# Nanobody replacements at the surface of a Solirubrobacter receiver domain protein

The target was a response regulator receiver domain-containing protein from Solirubrobacter.

Target sequence: MPELPSALVVDDDPVSLMLLSAWATGAGLKPATATDGLQAHRILLSGLKPAVIVTDIEMPKLDGHALIKRVRENVALSTIPVIVVSSQPPEDEHEADHWFGKGDSARVTSVLRAVAAAAG

Starting nanobody, numbered sequentially along the chain: QVQLVESGGGLVQAGGSLRLSCAASRSISKNYVFGWYRQAPGKQRELVADIYPEDVTNYADSVKGRFTIARDNAKNTAYLQMNSLKPEDTAVYYCNARDVLNMRPKLWGQGTQVTVSS

The predicted pose of the binder on its target:
Amino acid sequence: MPELPSALVVDDDPVSLMLLSAWATGAGLKPATATDGLQAHRILLSGLKPAVIVTDIEMPKLDGHALIKRVRENVALSTIPVIVVSSQPPEDEHEADHWFGKGDSARVTSVLRAVAAAAG
Amino acid sequence: QVQLVESGGGLVQAGGSLRLSCAASRSISKNYVFGWYRQAPGKQRELVADIYPEDVTNYADSVKGRFTIARDNAKNTAYLQMNSLKPEDTAVYYCNARDVLNMRPKLWGQGTQVTVSS
Repeated sequence: MPELPSALVVDDDPVSLMLLSAWATGAGLKPATATDGLQAHRILLSGLKPAVIVTDIEMPKLDGHALIKRVRENVALSTIPVIVVSSQPPEDEHEADHWFGKGDSARVTSVLRAVAAAAG
Repeated sequence: QVQLVESGGGLVQAGGSLRLSCAASRSISKNYVFGWYRQAPGKQRELVADIYPEDVTNYADSVKGRFTIARDNAKNTAYLQMNSLKPEDTAVYYCNARDVLNMRPKLWGQGTQVTVSS
């Protein structure tokens, strides 16, 4: 049975998590939420195969850089697009596919819509 | 393999205009992001402008209001219209492209020199 493709949305701030989830829903994705990198990683290991991961960087327990490293190291997950949405500027060396500021709804939603269309 | 070719650079007087083109060697997905970057001697490469699917654009503060990025998906080409050029805009300008849907390596062009004389 075909279902909407999932977006894994990860942010320890509940307002940001709600906002990112709303953007994912508006783009035609079904959000699955996590409040830190460890929870996100457990969701991925439980068998969720999201079409995209949207993550903050500064999070407790496992930060966004460490989460992305885990994703890239796992062959089953390594090609999933990763979008960082952070108040911090992009670092010179990062493994995300996209890095946007928290207010950059236009570029975030442009990427999310492209992901949803390709997965459908 | 897809290759990117920049063109349109040159020498221009301050206050003048140039239009850069970045053509992909074959058809690429509408889901690509085109970006223009520049690197002046002794400085790091910096983003100038990029254009996302559905023509969502973004500009560096230093060029807002003077530069315009556009794309023509039928021609697999991105353009950078540069108006009101200043000597500090002098640099080698590079185009890149990347697919928003995967982690494939970014495609870079060879660069085109823009020199703005006072």

All structures were computed rather than measured, so every effect on binding is a prediction.

## CDR2 and the surroundings of target Arg107

The first design combined N58L, R98S and R104I and was predicted to bind more weakly than the starting nanobody, which served as the reference. Leu58 lay against target Arg107, as Asn58 had. In CDR3, Ser98 gave up the arginine's faint contact with target Asp97 and His98, Ile104 grazed target Ala96, and Leu101 lost contact with target Ala118. No single replacement could be blamed, and none was kept.

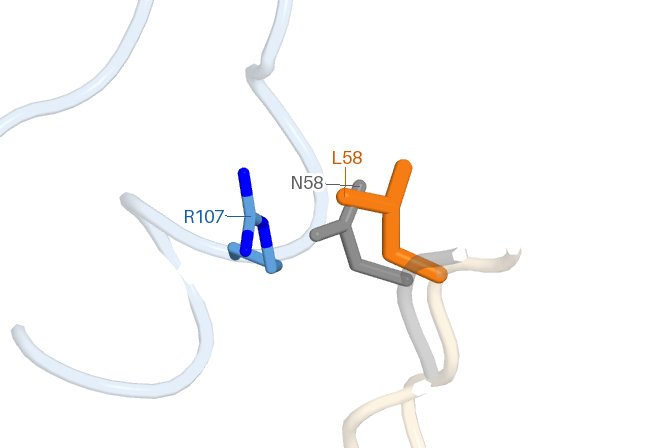
N58L beside target Arg107, with the old side chain in gray, the new one in orange and the target in blue. These views use one predicted model apiece and draw its polar contacts as dashes; some don't hold up in repeat predictions, and the text doesn't count them.

With N31Y, E54S and N58L, predicted binding was far weaker, and the nanobody could not be placed reliably on the target. In the reference, Asn31 had rested on target Ala114, Glu54 had formed a salt bridge with target Arg113, and Asn58 had met target Arg107. Serine cannot supply that salt bridge, which was one plausible cost among the three replacements.

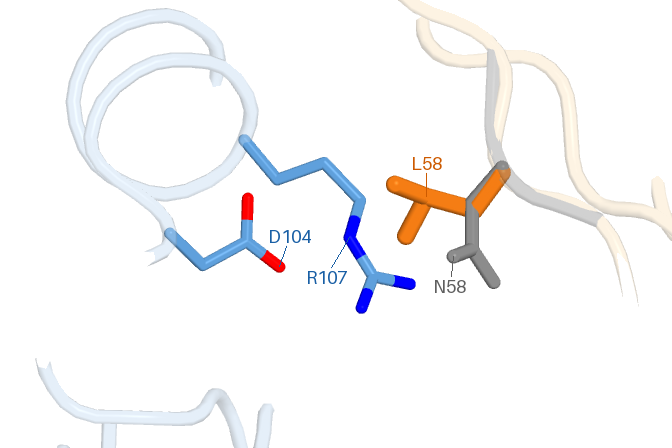
N58L with target Asp104 and Arg107, the variant superimposed on the reference pose.

Y52W, L101W and M103Y together made the modelled interface deteriorate sharply and left the binding geometry uncertain. Binder Tyr52 had fitted against target Phe100, Arg107 and Val111, binder Leu101 against target Ala114, Val115 and Ala118, and binder Met103 against target Arg72 and Asp97. Enlarging all three at once may have overcrowded the interface.

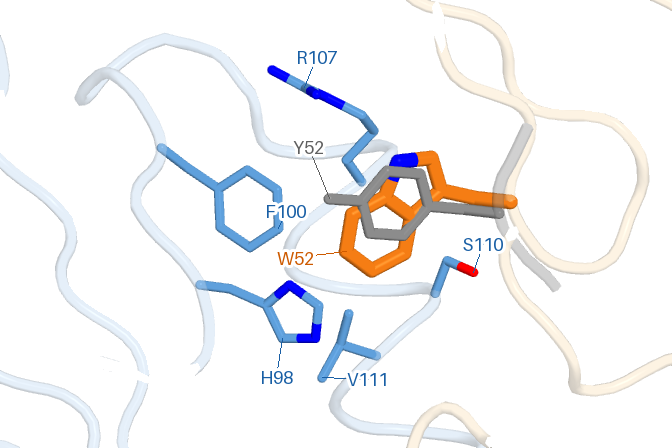
Y52W among target His98, Phe100, Arg107, Ser110 and Val111.

## The target strand around His98

The design carrying R98S alone was predicted to bind more tightly and became the reference. Binder Arg98 had only brushed target Asp97 and His98, and serine made no lasting contact, so the gains lay elsewhere in CDR3. Binder Met103 acquired a backbone hydrogen bond to target Asp97, while binder Arg104 formed a salt bridge with that aspartate and settled against target Arg72. Binder Leu101 again lost target Ala118.

Removing the long side chain probably let the loop lie differently. The first design had also contained R98S, but its Ile104 could not have made the new salt bridge.

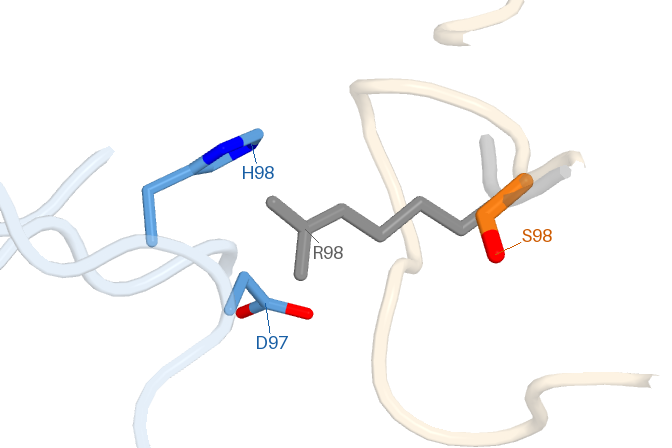
R98S near target Asp97 and His98.

Adding Y52F, N102T and P105E improved the modelled interface, and all three were carried forward. Phe52 retained the tyrosine's contacts with target Phe100, Arg107 and Val111 and also reached target His98, suggesting that this largely nonpolar site suited a ring without a hydroxyl. Thr102 stayed in marginal contact with target Asp97, and Glu105, like the proline, had no stable partner on the target.

Nearby, binder Leu101 gained contact with target Pro81, and binder Arg104 added packing and a backbone hydrogen bond to target Asp97, although binder Val100 ceased to pack against target His98. The benefit belonged to the replacements as a set.

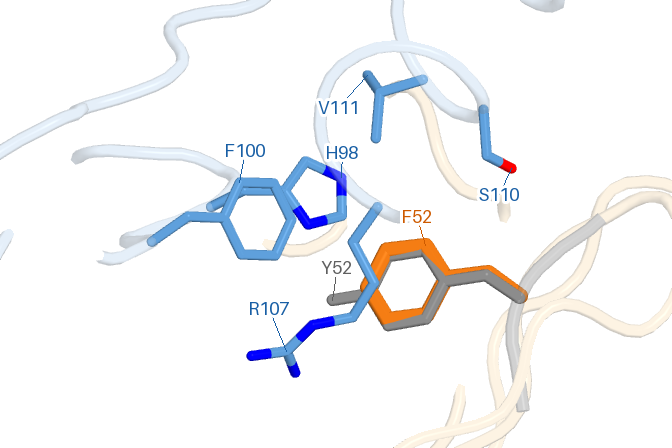
Y52F with target His98, Phe100, Arg107, Ser110 and Val111.

## CDR1 and CDR2 along the target helix

N31L weakened predicted binding. Binder Asn31 no longer had a persistent contact in this reference, whereas leucine reached target Ala114. Pairing two nonpolar side chains would ordinarily seem favorable, and the contacts did not explain the loss.

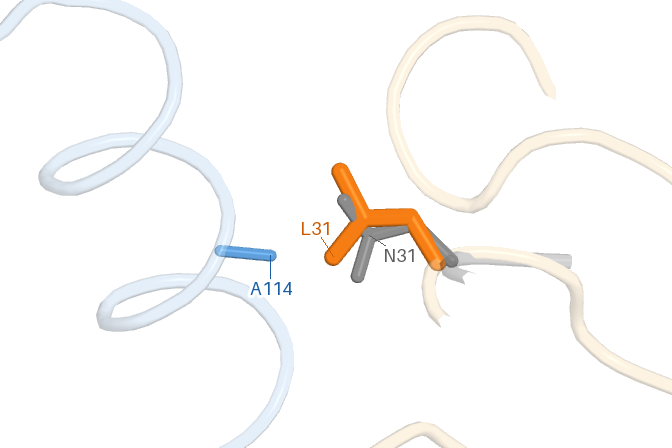
N31L opposite target Ala114.

The N58Q design was predicted to bind more weakly. Glutamine preserved the asparagine's packing against target Arg107 and added a hydrogen bond to it. The longer, more flexible side chain may have cost more to hold in place than that bond returned, and Asn58 was retained.

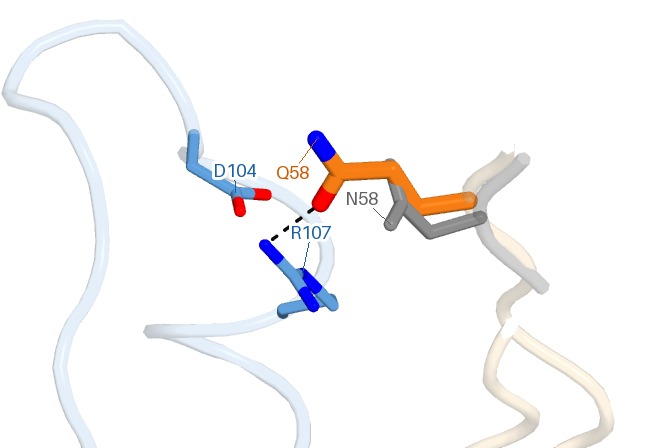
N58Q beside target Asp104 and Arg107.

## Contacts at target Asp97 and Arg107

When N31L was paired with M103Y, the modelled interface deteriorated. Leu31 only skimmed target Ala114. Tyr103 remained against target Asp97 but lacked the methionine's backbone hydrogen bond to it and its contact with target His98. Binder Arg104 lost its own backbone bond to target Asp97 and its contact with target Arg72, and binder Leu101 left target Pro81. Because N31L had been unfavorable alone, the tyrosine's share was unclear.

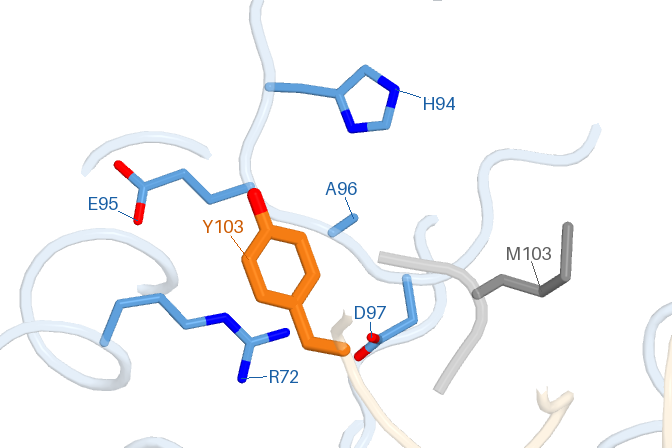
M103Y with target Arg72 and His94 through Asp97, the reference nanobody superimposed on the new pose.

Combining F52Y with M103Y gave weaker predicted binding than the reference. Restoring the hydroxyl at binder position 52 removed the ring's contact with target His98, consistent with a preference for phenylalanine. Tyr103 lay against target Asp97 and His98, but neither it nor binder Arg104 kept a backbone hydrogen bond to the aspartate. The contact between binder Leu101 and target Pro81 also disappeared.

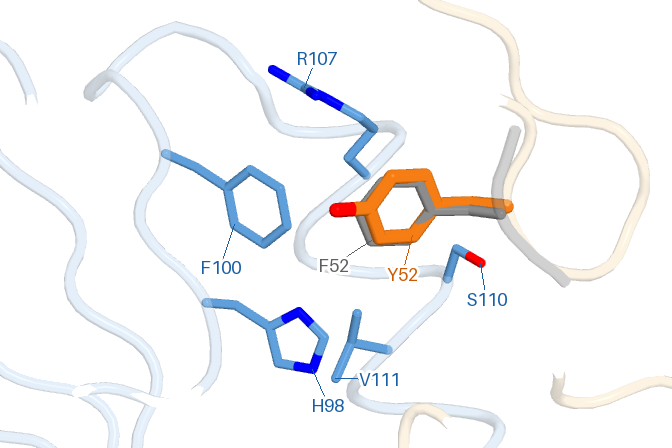
F52Y among target His98, Phe100, Arg107, Ser110 and Val111.

A design with N31L, F34M and M103Y was predicted to bind more weakly. Leu31 met target Ala114, while binder position 34 had no sustained target contact before or after. Tyr103 covered target Asp97 and His98, yet the backbone bonds from binder positions 103 and 104 to the aspartate were again missing. Binder Leu101 and Arg104 also parted from target Pro81 and Arg72, respectively, suggesting a loosened CDR3.

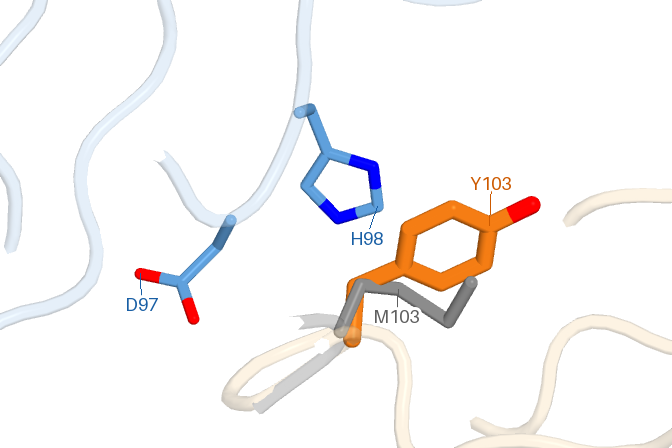
M103Y against target Asp97 and His98.

N58R made predicted binding much weaker. The new arginine still lay against target Arg107, but now placed a positive charge beside another where the neutral asparagine had been. Repulsion was the likely cause, although binder Arg104 also lost its backbone hydrogen bond to target Asp97.

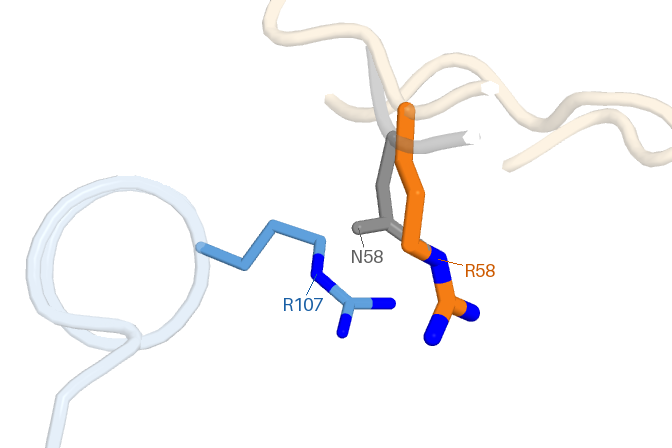
N58R next to target Arg107.

With S98G and M103Y, predicted binding was stronger, and this design became the reference. Gly98, like serine, had no regular contact with the target. Tyr103 lay against target Asp97 and His98 and this time preserved the backbone hydrogen bond to the aspartate, as did binder Arg104. Glycine permits backbone angles that other residues disfavor, and it may have let CDR3 accommodate the ring without breaking those bonds. Neither replacement was tested alone.

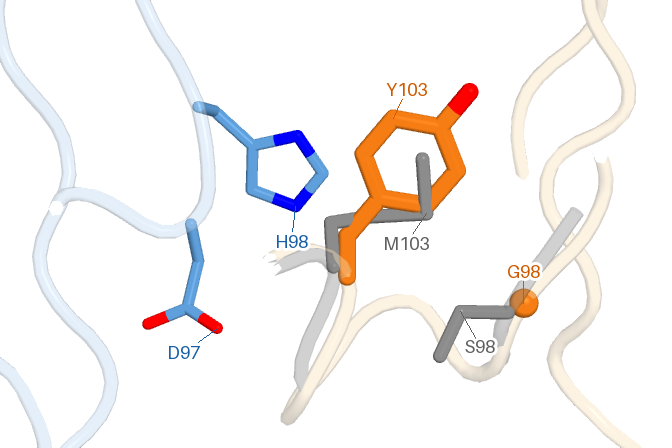
M103Y and S98G with target Asp97 and His98.

## The helix face and adjoining strand

N31M left predicted binding about the same and was not kept. Methionine turned the asparagine's glancing contact with target Ala114 into fuller packing. As with leucine, covering that alanine brought no computed advantage.

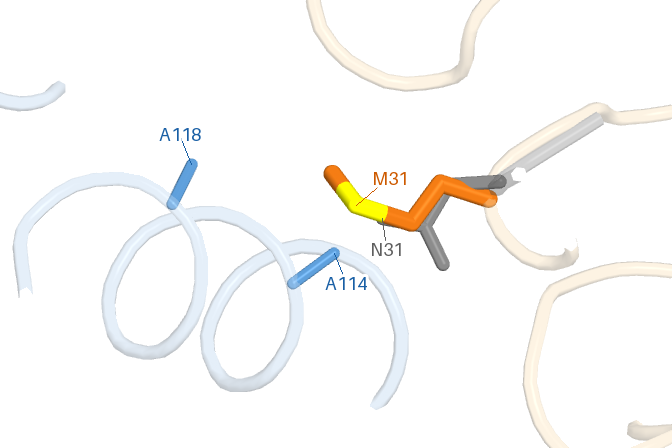
N31M near target Ala114 and Ala118.

The combination of V33L, F52W and Y103N was predicted to bind far more weakly. Leu33 grazed target His98 as valine had, and Trp52 met the same target residues as phenylalanine. Asn103 kept the tyrosine's contacts and added a hydrogen bond to the backbone of target Asp97. Binder Val100 regained packing with target His98, while binder Asp50 lost its packing with target Arg107. Crowding by tryptophan or loss of the tyrosine's broad surface may have mattered, but the contacts accounted poorly for so large a decline.

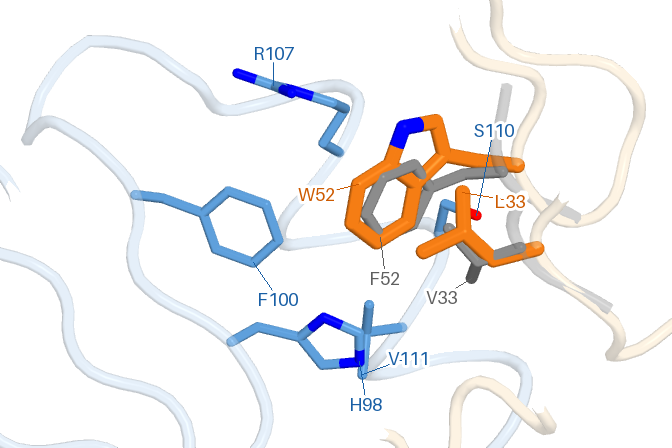
F52W and V33L with target His98, Phe100, Arg107, Ser110 and Val111.

After V56S, the modelled interface deteriorated. Valine had nestled against Ala106, Arg107 and Ser110 on the target helix, and serine scarcely reached them. This isolated replacement suggested that the position needed nonpolar bulk.

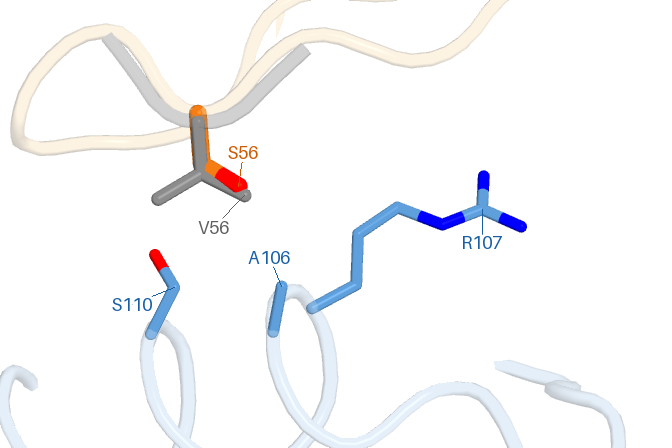
V56S facing target Ala106, Arg107 and Ser110.

P53E with R104K produced much weaker predicted binding. Binder Pro53 had made a backbone hydrogen bond to target Ser110, whereas glutamate made only light contact with target Ser110 and Ala114. Lys104 reproduced the arginine's interactions, including the salt bridge and backbone bond to target Asp97 and the close approach to positively charged target Arg72. The contacts therefore pointed toward loss of the proline, whose rigidity may have shaped CDR2, though a cost from lysine could not be excluded.

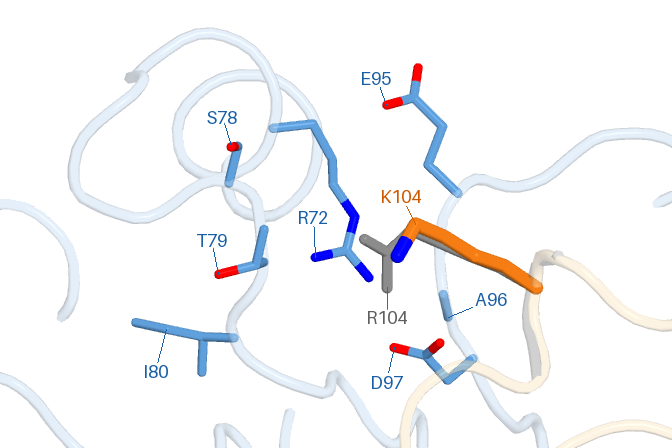
R104K with target Arg72, Ser78 through Ile80, and Glu95 through Asp97.

A design bearing E54R, V100I and R104P was predicted to bind far more weakly and yielded no dependable model of the complex. E54R reversed the charge that had paired with target Arg113. Proline at binder position 104 removed both the charge that had paired with target Asp97 and the backbone's ability to donate a hydrogen bond there. Ile100 enlarged a side chain already touching target Val111. Any of these could have contributed.

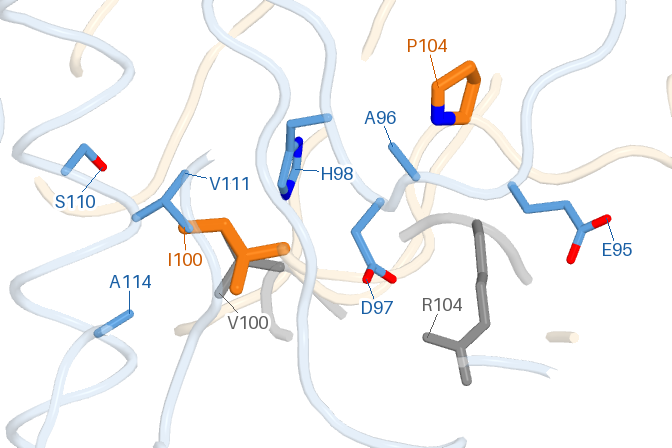
R104P and V100I with target Glu95 through His98, Ser110, Val111 and Ala114, the variant superimposed on the reference pose.

With V56I, the modelled interface was essentially unchanged, and valine was retained. Isoleucine covered the same target residues, Ala106, Arg107 and Ser110. Taken with the serine result, this suggested that valine already supplied enough nonpolar surface.

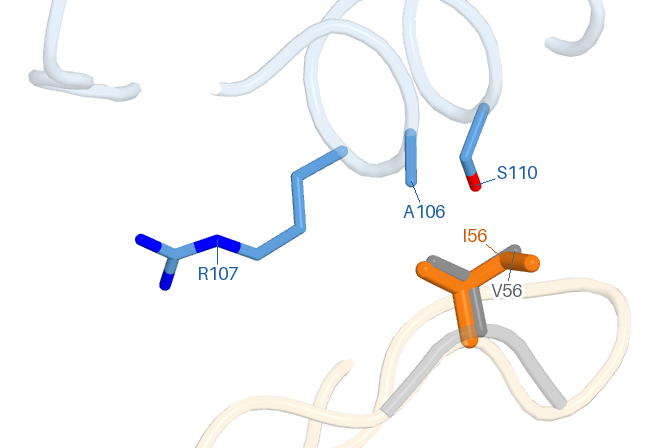
V56I against target Ala106, Arg107 and Ser110.

V100A was predicted to bind about as tightly as the reference and was not adopted. Alanine lost the valine's contact with target Val111 but kept the backbone hydrogen bond to target His98. The main chain thus appeared to matter more than the side chain here.

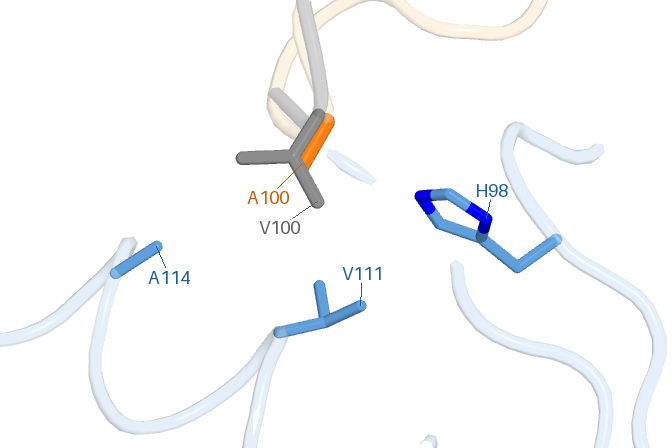
V100A with target His98, Val111 and Ala114.

## The interface as a whole

The best design carried Y52F, R98G, N102T, M103Y and P105E relative to the starting nanobody. It was predicted to bind far more tightly than the start, and its interface was modelled with confidence.

Final nanobody sequence: QVQLVESGGGLVQAGGSLRLSCAASRSISKNYVFGWYRQAPGKQRELVADIFPEDVTNYADSVKGRFTIARDNAKNTAYLQMNSLKPEDTAVYYCNAGDVLTYREKLWGQGTQVTVSS

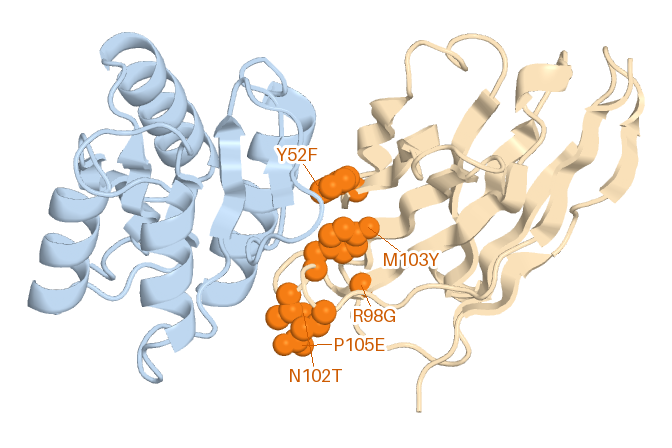
The whole final complex, with the target in pale blue, the nanobody in pale orange and side chains differing from the start as orange spheres.

Along the target helix, the predictions favored a CDR2 with complementary charges and closely fitted nonpolar groups. Binder Asp50 and Glu54 formed salt bridges with target Arg107 and Arg113, respectively, and the backbone of binder Pro53 bonded to target Ser110. Phenylalanine at binder position 52 spanned helix and strand, valine or isoleucine suited position 56, and the short, neutral asparagine was preferred at position 58.

At target Asp97 and His98, the predictions favored a CDR3 able to make backbone hydrogen bonds from positions 100, 103 and 104. That arrangement went with a small residue at binder position 98 and a salt bridge from binder Arg104, while binder Leu101 covered target Ala114 and Val115. Binder Tyr103 formed part of an improvement only alongside Gly98.

The predictions argued against a positive charge at binder position 58, serine at 56 and leucine at 31. Less certainly, because the replacements came in groups, they disfavored tryptophan at 52, proline at 104 and removal of binder Pro53 or Glu54. An added side-chain contact did not by itself ensure stronger predicted binding, and designs that lost backbone hydrogen bonds to the target consistently fared worse.